# Editing an antibody Fv against glutaredoxin

The target is glutaredoxin from Pseudonocardiaceae: MHQVTVMTRQGCPACERAERDVARICAEVGAEWAACDVDTDPEWRAEYGDRVPVILVDGAEHGYWSVEEDRLRRALA

The starting Fv, numbered sequentially along each chain, is: VH: QVQLQQSGADLVRPGASVKLSCTASGFIFTMYDIHWVKQRPEQGLEWIGRIYPGNGNTKYAPKFQDKATLTADTSSNTAYLQLSSLTSEDTAVYYCGRIHFQASWGQGTTLTVSS VL: DIVMTQSQKLMSTSVGDRVSITCKASQIIGTKLAWYQQKPGQSPKPLIYLADLRQTGVPDRFTGSGSGTDFTLTINNVQSDDLADYFCLQSYSKPLTFGAGTKLELK

Backbone model:
């Protein structure tokens, strides 16, 4: 089963929208997901902090800023 | 199914330390925060902190910064809450949990600190 | 710390009724709000996450609503099994904080 990770930051409206979209899509397809706060890890902050939200599928970068629903669904199929 | 199985009730003396366990199954342990919560009847629920087992990162509520230590063992899918310098204020039920989706909480561990 | 206020400590209802339980945050938290049910001697049971999304297996008579600072858990067609303590949790800012709870009982 695939896992989606949303790299997020506190106080980020785009991150909140991405989390809601990921939550809905993952519930519909039966995939696992989690949100990770980039500001709790220096490596995450360096890698993702300028581009949140970043969407990872199975640890690999899938997209950023927003969720492309059809593309994400295909990756989780 | 997502499950969190906690260690059994414990009775300890003031000044001692205790290590409570929380064993996960039904999900990838390294990919989710494990949260710890303290519950007392008159004080309600208090968040202690969380650990991300994938890299061991922790965050604590300021109130618990000098009381609690969170660790995780990825080989056994087990998270631990260590409480030090126990006093009667530490008598409570302690829960481990995964929040958001699929949220799940353990059954709780009752800790009694008594002389 | 963000204070979560549930102004109603106790609510009496009848089977079949519609009940609304409120939770107010001391600052804007977006939709980072969850609802839990707890019965005596049991661990908290997750009901709602992200303000309005149901956890797996939660009946659709439980609905969450709200954003910002004001949130509501609505229970339609209350069943005797719904008699419990209900509390909210914010996950917008650490430390995570809980409401004090609203106890739902039968008339």
């Amino acid at each position: 089963m695939h896992q989606v990770t949303v790299m997020t930051r506190q106080g980020c409206p785009a991150c909140e929208r991405a989390e809601r979209d990921v939550a809905r899509i993952c519930a519909e397809v039966g995939a696992e997901w989690a949100a990770c706060d980039v500001d709790t890890d220096p490596e995450w902050r360096a890698e993702y902090g300028d581009r949140v939200p970043v969407i990872l599928v199975d640890g690999a970068e899938h997209g950023y800023w927003s969720v492309e629903e059809d593309r994400l669904r295909r990756a989780l199929a | 199914q997502v499950q969190l199985q906690q260690s059994g009730a414990d009775l300890v003396r003031p000044g001692a330390s205790v290590k409570l366990s929380c064993t996960a199954s039904g999900f990838i342990f390294t990919m989710y925060d494990i949260h710890w919560v303290k519950q007392r009847p008159e004080q309600g629920l208090e968040w202690i902190g969380r650990i991300y087992p994938g890299n061991g990162n922790t965050k604590y509520a300021p109130k618990f910064q000098d009381k609690a230590t969170l660790t995780a063992d990825t080989s056994s899918n087990t998270a631990y809450l260590q409480l030090s310098s126990l006093t009667s204020e530490d008598t409570a039920v302690y829960y481990c949990g995964r929040i958001h989706f699929q949220a799940s909480w353990g059954q709780g561990t009752t800790l009694t600190v008594s002389s | 710390d963000i204070v979560m206020t549930q102004s109603q400590k106790l609510m009496s209802t009848s089977v079949g009724d519609r009940v609304s339980i409120t939770c107010k945050a001391s600052q804007i938290i977006g939709t980072k709000l969850a609802w839990y049910q707890q019965k005596p001697g049991q661990s908290p049971k997750p009901l709602i996450y992200l303000a309005d999304l149901r956890q797996t297996g939660v009946p659709d008579r439980f609905t969450g609503s709200g954003s910002g600072t004001d949130f509501t858990l609505t229970i339609n067609n209350v069943q005797s099994d719904d008699l419990a303590d209900y509390f909210c949790l914010q996950s917008y800012s650490k430390p995570l904080t809980f409401g004090a709870g609203t106890k739902l009982e039968l008339k």

All structures and binding effects described here are computed, and none has been confirmed by experiment.

## Variant 1: VH 28 and VL 32

The edits are I to P at position 28 in CDR-H1 and K to I at position 32 in CDR-L1. VH I28 has no lasting contact with the target, while VL K32 forms a salt bridge with target E19. This binder is predicted to bind far more weakly than the starting design, which remains the reference, meaning the best design so far.

The complex cannot be modelled reliably. Isoleucine cannot pair with a carboxylate, and proline restricts the backbone, so either edit could be responsible.

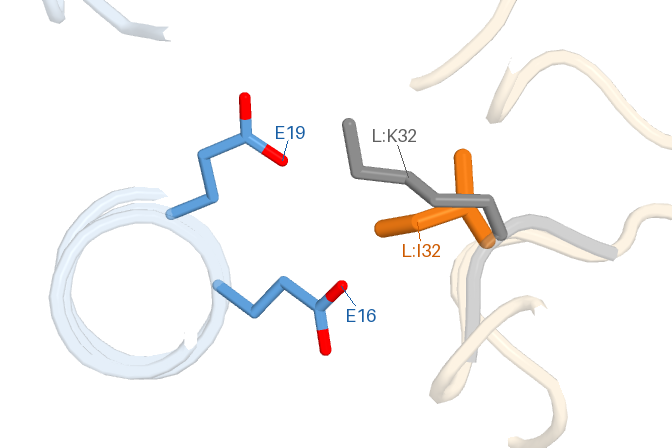
VL K to I at position 32 is overlaid on the reference pose near target E16 and E19, with the old side chain gray, the new one orange and target residues blue. These views use one predicted model apiece and draw its polar contacts as dashes; some don't hold up in repeat predictions, and the text doesn't count them.

## Variant 2: VL 30 and 49

The edits are G to R at position 30 in CDR-L1 and Y to L at framework position 49. VL G30 grazes target E16, and VL Y49 grazes target A23 and W33. Together they are a large setback for predicted binding and are discarded.

No dependable pose emerges. Arginine may not fit where glycine sits, or tyrosine may support the neighbouring loop.

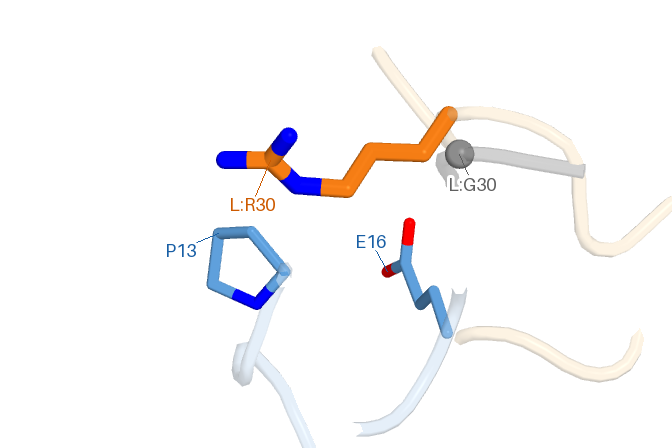
VL G to R at position 30 is shown with target P13 and E16.

## Variant 3: VH 102

The edit is Q to H at position 102 in CDR-H3, where glutamine only brushes target E32. Carrying it, the binder is predicted to bind better and becomes the reference.

VH H102 hydrogen-bonds to target E32, plausibly because its rigid ring holds a donor toward the carboxylate. VH F101 also gains packing against target A27 and E32, and VL T31 a hydrogen bond to target R20, although VH M31 loses its packing on target Q3.

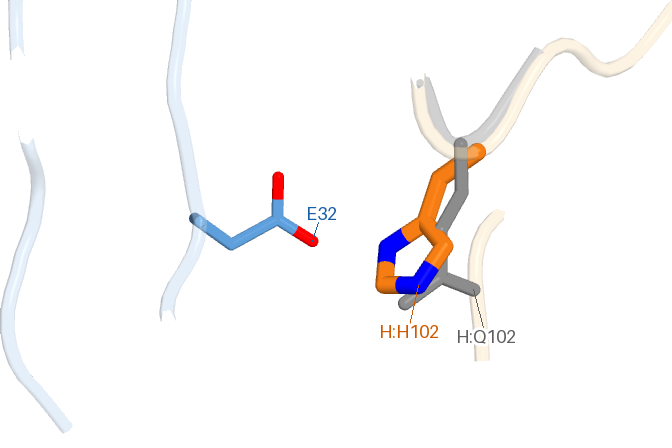
VH Q to H at position 102 is shown with target E32.

## Variant 4: VL 50

The edit is L to H at position 50 in CDR-L2. Leucine packs against target W33 and makes a backbone hydrogen bond to target R20. With histidine in place, the target is predicted to be engaged far worse, and leucine stays.

The binder's placement becomes uncertain. A flat, polar ring probably substitutes poorly for an aliphatic side chain against the tryptophan.

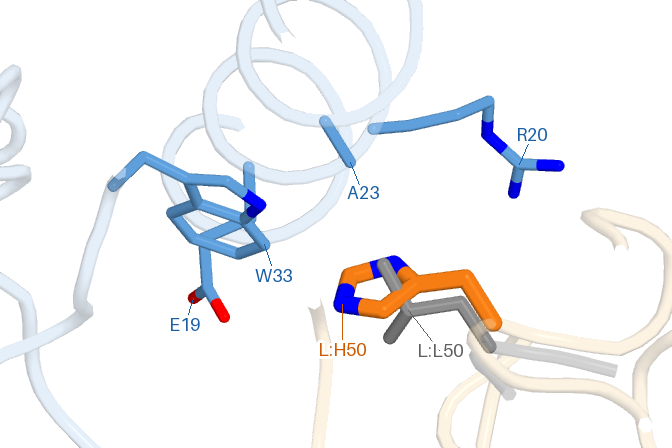
VL L to H at position 50 is shown with target E19, R20, A23 and W33.

## Variant 5: VL 50

The edit is L to E at position 50, replacing the same leucine beside target R20 and W33. So edited, the binder is expected to bind much less strongly, and the reference stands.

Again no trustworthy pose is found. Glutamate could in principle pair with target R20, but both substitutions suggest that this site needs nonpolar packing.

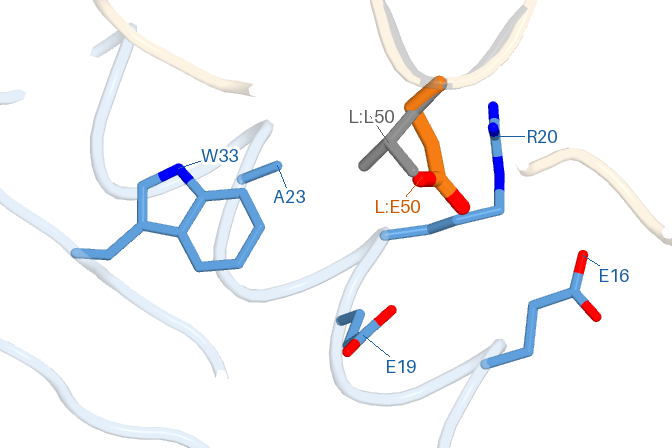
VL L to E at position 50 is overlaid on the reference pose near target E16, E19, R20, A23 and W33.

## Variant 6: VL 53 and 91

The edits are L to F at position 53 in CDR-L2 and S to D at position 91 in CDR-L3. VL L53 just reaches target A23 and R24, while VL S91 has no persistent target contact. In this variant the predicted hold on the target is much stronger, and both edits enter the reference.

VL F53 lies against target A23 and R24, where a broad ring can cover the alanine and the arginine's aliphatic stem. VL D91 still makes no sustained contact. Better helix packing is a plausible explanation, but neither edit is tested alone.

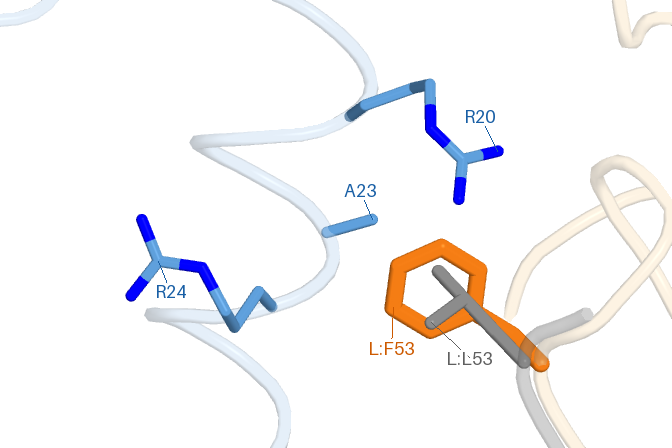
VL L to F at position 53 is shown with target R20, A23 and R24.

## Variant 7: VH 55

The edit is N to D at position 55 in CDR-H2, where asparagine hydrogen-bonds to target D41. This binder is predicted to bind far more weakly than the reference and is set aside.

VH D55 places a negative charge close to target D41, and VH Y52 loses its packing on target C36. The shape hardly changes, so the likely cause is repulsion replacing a hydrogen bond.

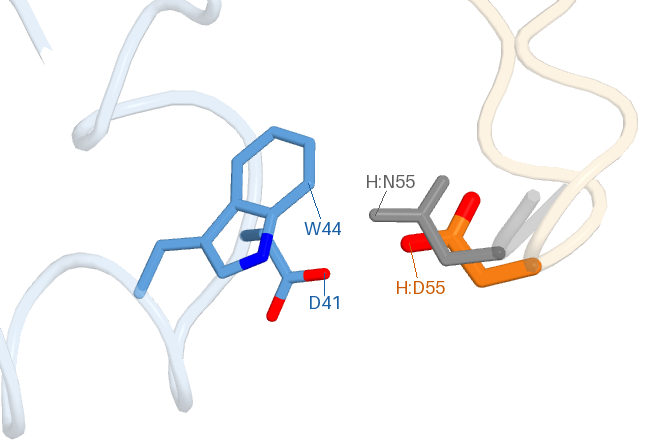
VH N to D at position 55 is shown with target D41 and W44.

## Variant 8: VH 102 and VL 49

The edits are H to K at VH position 102 and Y to W at VL position 49. The histidine hydrogen-bonds to target E32, and the tyrosine lightly touches target A23 and W33. The pair is a severe setback for predicted binding, and neither edit is kept.

Without a credible pose, the cause stays open. Tryptophan may crowd the interface, or flexible lysine may fail to replace the histidine ring.

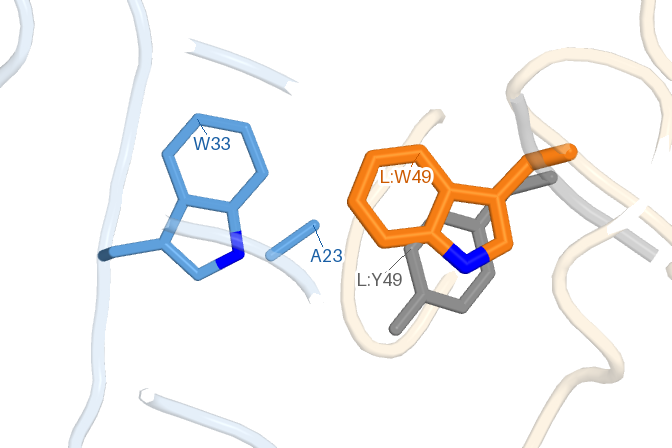
VL Y to W at position 49 is shown with target A23 and W33.

## Variant 9: VH 50

The edit is R to P at position 50 in CDR-H2, where arginine makes marginal contact with target T40. Carrying proline, the binder is predicted to bind much like the reference, which is retained.

VH P50 has no regular target contact, while VL K94 gains a salt bridge with target D37. The arginine may contribute little, or the new bridge may offset its loss.

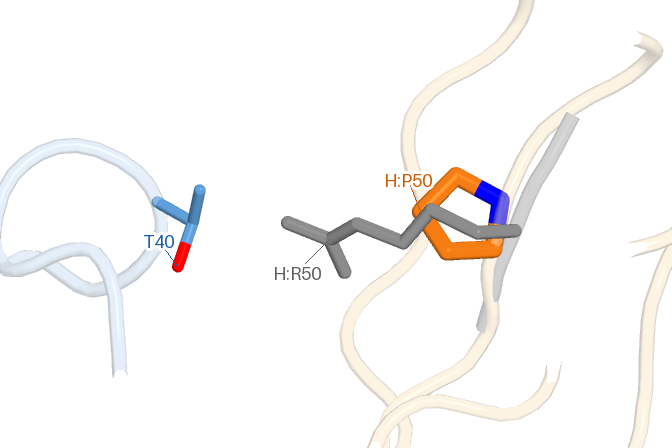
VH R to P at position 50 is shown with target T40.

## Variant 10: VH 32

The edit is Y to N at position 32 in CDR-H1. Tyrosine hydrogen-bonds to target Q3 and E32 and packs against target Q3, W33 and A34. With asparagine in place, the target is predicted to be engaged better, and this variant becomes the reference.

VH N32 keeps only the hydrogen bond to target Q3. VH M31 gains a backbone hydrogen bond to that glutamine, and VL F53 gains packing on target R20. Packing is lost between VH F101 and target E32, and between VL T31 and target R20. The smaller residue may let the loop settle against the target's strands, though the contacts do not fully explain the gain.

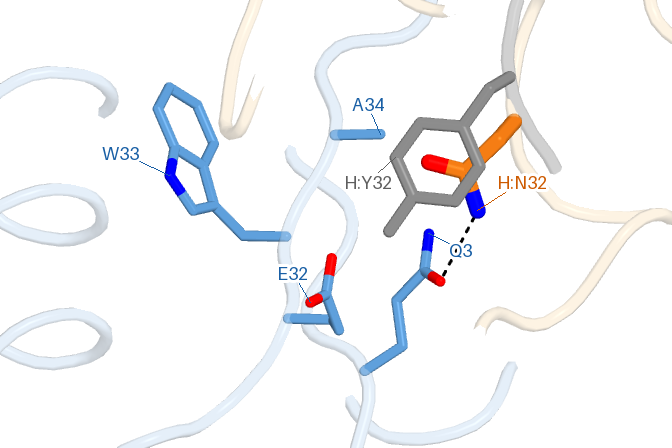
VH Y to N at position 32 is shown with target Q3, E32, W33 and A34.

## Variant 11: VH 27 and 101

The edits are F to W at position 27 in CDR-H1 and F to I at position 101 in CDR-H3. VH F27 skims target M1, and VH F101 rests on target W33. So edited, the binder is expected to bind less strongly, and the reference is unchanged.

VH I101 packs against target C26, A27, E32 and W33, while VH W27 makes no lasting contact. Packing on target R20 passes from VL F53 to VL T31. Wider contact evidently does not guarantee a better prediction, and the cost cannot be assigned to either edit.

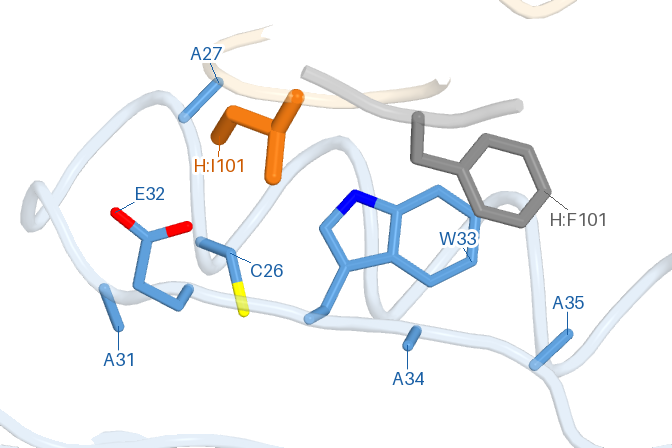
VH F to I at position 101 is shown with target C26, A27 and A31 through A35.

## Variant 12: VH 101

The edit is F to R at position 101, replacing the ring that rests on target W33. In this variant the predicted hold is much weaker, so the edit is dropped.

VH R101 packs against target A27 and W33 and hydrogen-bonds to the backbone of target A31. VH H100 gains packing on target W33, and VL T31 again replaces VL F53 against target R20. Burying a charge on this largely nonpolar patch probably costs more than these contacts return.

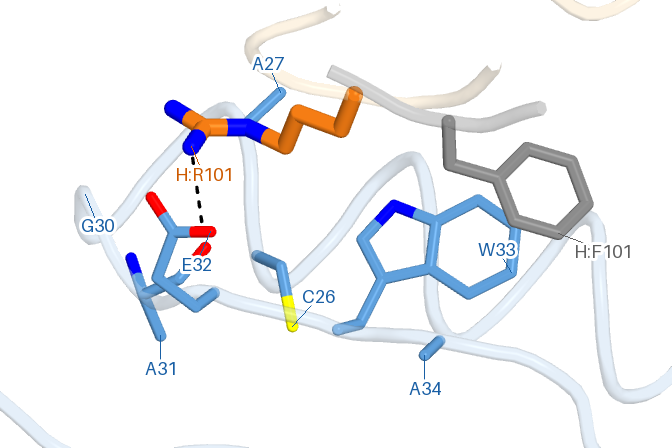
VH F to R at position 101 is shown with target C26, A27 and G30 through A34.

## Variant 13: VH 101 and VL 31

The edits are F to V at VH position 101 and T to Y at VL position 31 in CDR-L1. The phenylalanine packs against target W33, while the threonine hydrogen-bonds to target E16 and R20. This binder is predicted to bind more strongly, and both edits pass into the reference.

VH V101 keeps the contact with target W33. VL Y31 gives up the hydrogen bonds and packs against target R20, which VL F53 releases. VH H102 now packs on target W33 and hydrogen-bonds to its backbone. Valine may make room for the histidine, and tyrosine suits an arginine surface, but their contributions cannot be separated.

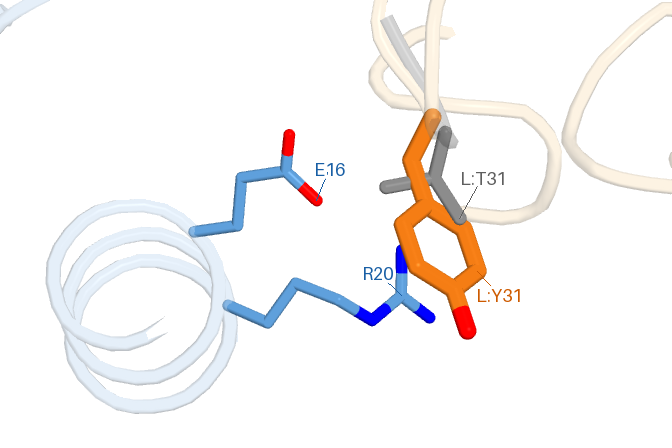
VL T to Y at position 31 is shown with target E16 and R20.

## Variant 14: VH 55 and 102

The edits are N to Y at position 55 and H to K at position 102. The asparagine hydrogen-bonds to target D41. The histidine packs against target E32 and W33 and bonds to the latter's backbone. Together the edits are a large setback for predicted binding and are not adopted.

VH Y55 packs on target W44, VH K102 packs and forms a salt bridge with target E32, and VH R50 hydrogen-bonds to target T40. These apparently fail to compensate for the lost contacts with target D41 and W33, although neither edit is isolated.

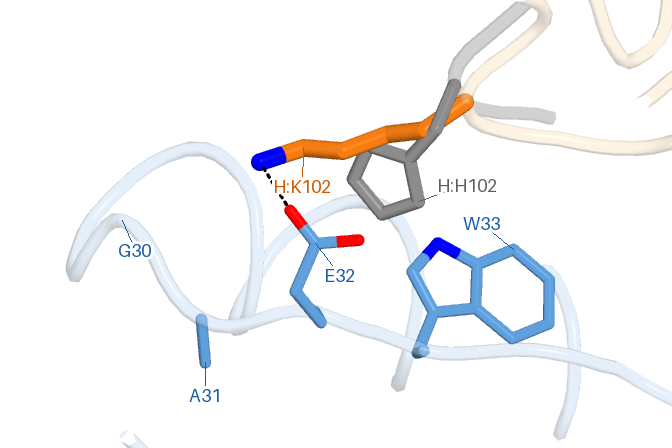
VH H to K at position 102 is shown with target G30, A31, E32 and W33.

## Variant 15: VH 55

The edit is N to S at position 55, shortening the side chain that bonds to target D41. Carrying serine, the binder is predicted to bind about as well as the reference, which keeps asparagine.

VH S55 only grazes target D41, and VH R50 gains a hydrogen bond to target T40. The bond to the aspartate thus seems dispensable when the replacement is small and neutral.

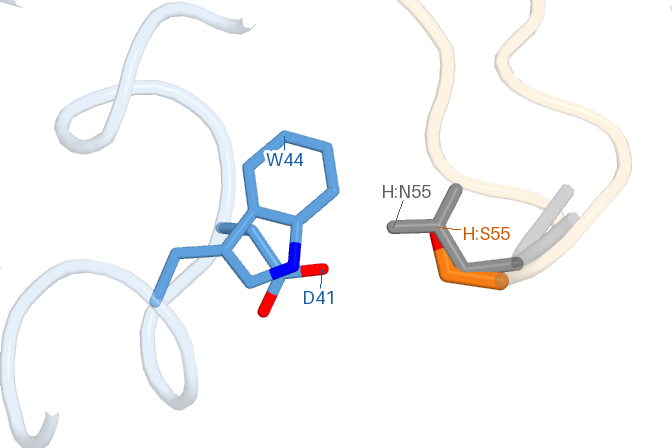
VH N to S at position 55 is shown with target D41 and W44.

## The final design

Variant 13 is the best overall, with a confidently modelled interface and far better predicted binding than the starting design. In VH it carries Y to N at position 32, F to V at 101 and Q to H at 102. In VL it carries T to Y at position 31, L to F at 53 and S to D at 91.

Its sequence is: VH: QVQLQQSGADLVRPGASVKLSCTASGFIFTMNDIHWVKQRPEQGLEWIGRIYPGNGNTKYAPKFQDKATLTADTSSNTAYLQLSSLTSEDTAVYYCGRIHVHASWGQGTTLTVSS VL: DIVMTQSQKLMSTSVGDRVSITCKASQIIGYKLAWYQQKPGQSPKPLIYLADFRQTGVPDRFTGSGSGTDFTLTINNVQSDDLADYFCLQDYSKPLTFGAGTKLELK

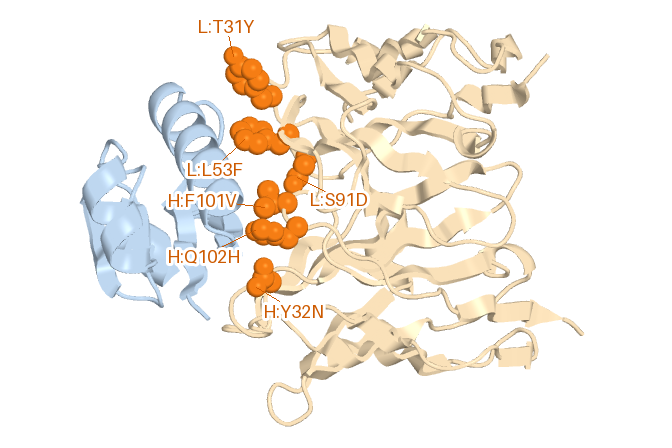
The final complex shows the target in pale blue, the binder in pale orange and side chains that differ from the start as orange spheres.

## What this target wants from a binder

The predictions favor nonpolar side chains against target W33, supplied by VL L50 and VH V101. Beside them, VH H102 reaches the strand's backbone and VH R98 pairs with target E32. Near target Q3, a small polar residue at VH 32 is preferred to tyrosine.

Along the helix, the best designs place aromatic rings at VL 31 and 53 against target R20, A23 and R24, though each arrives with another edit. They retain salt bridges from VL K32 to target E19 and from VL D52 to target R20. Toward the other end of the site, VH Y52 packs on target C36 and W44, VH N57 bonds to the backbone of target T40, and VH 55 suits a small, neutral, polar residue beside target D41.

The predictions disfavor histidine or glutamate at VL 50, arginine at VH 101 and aspartate at VH 55. Lysine at VH 102 and replacements of VL Y49 also warrant caution, although they fare poorly only in combinations and are never tested alone.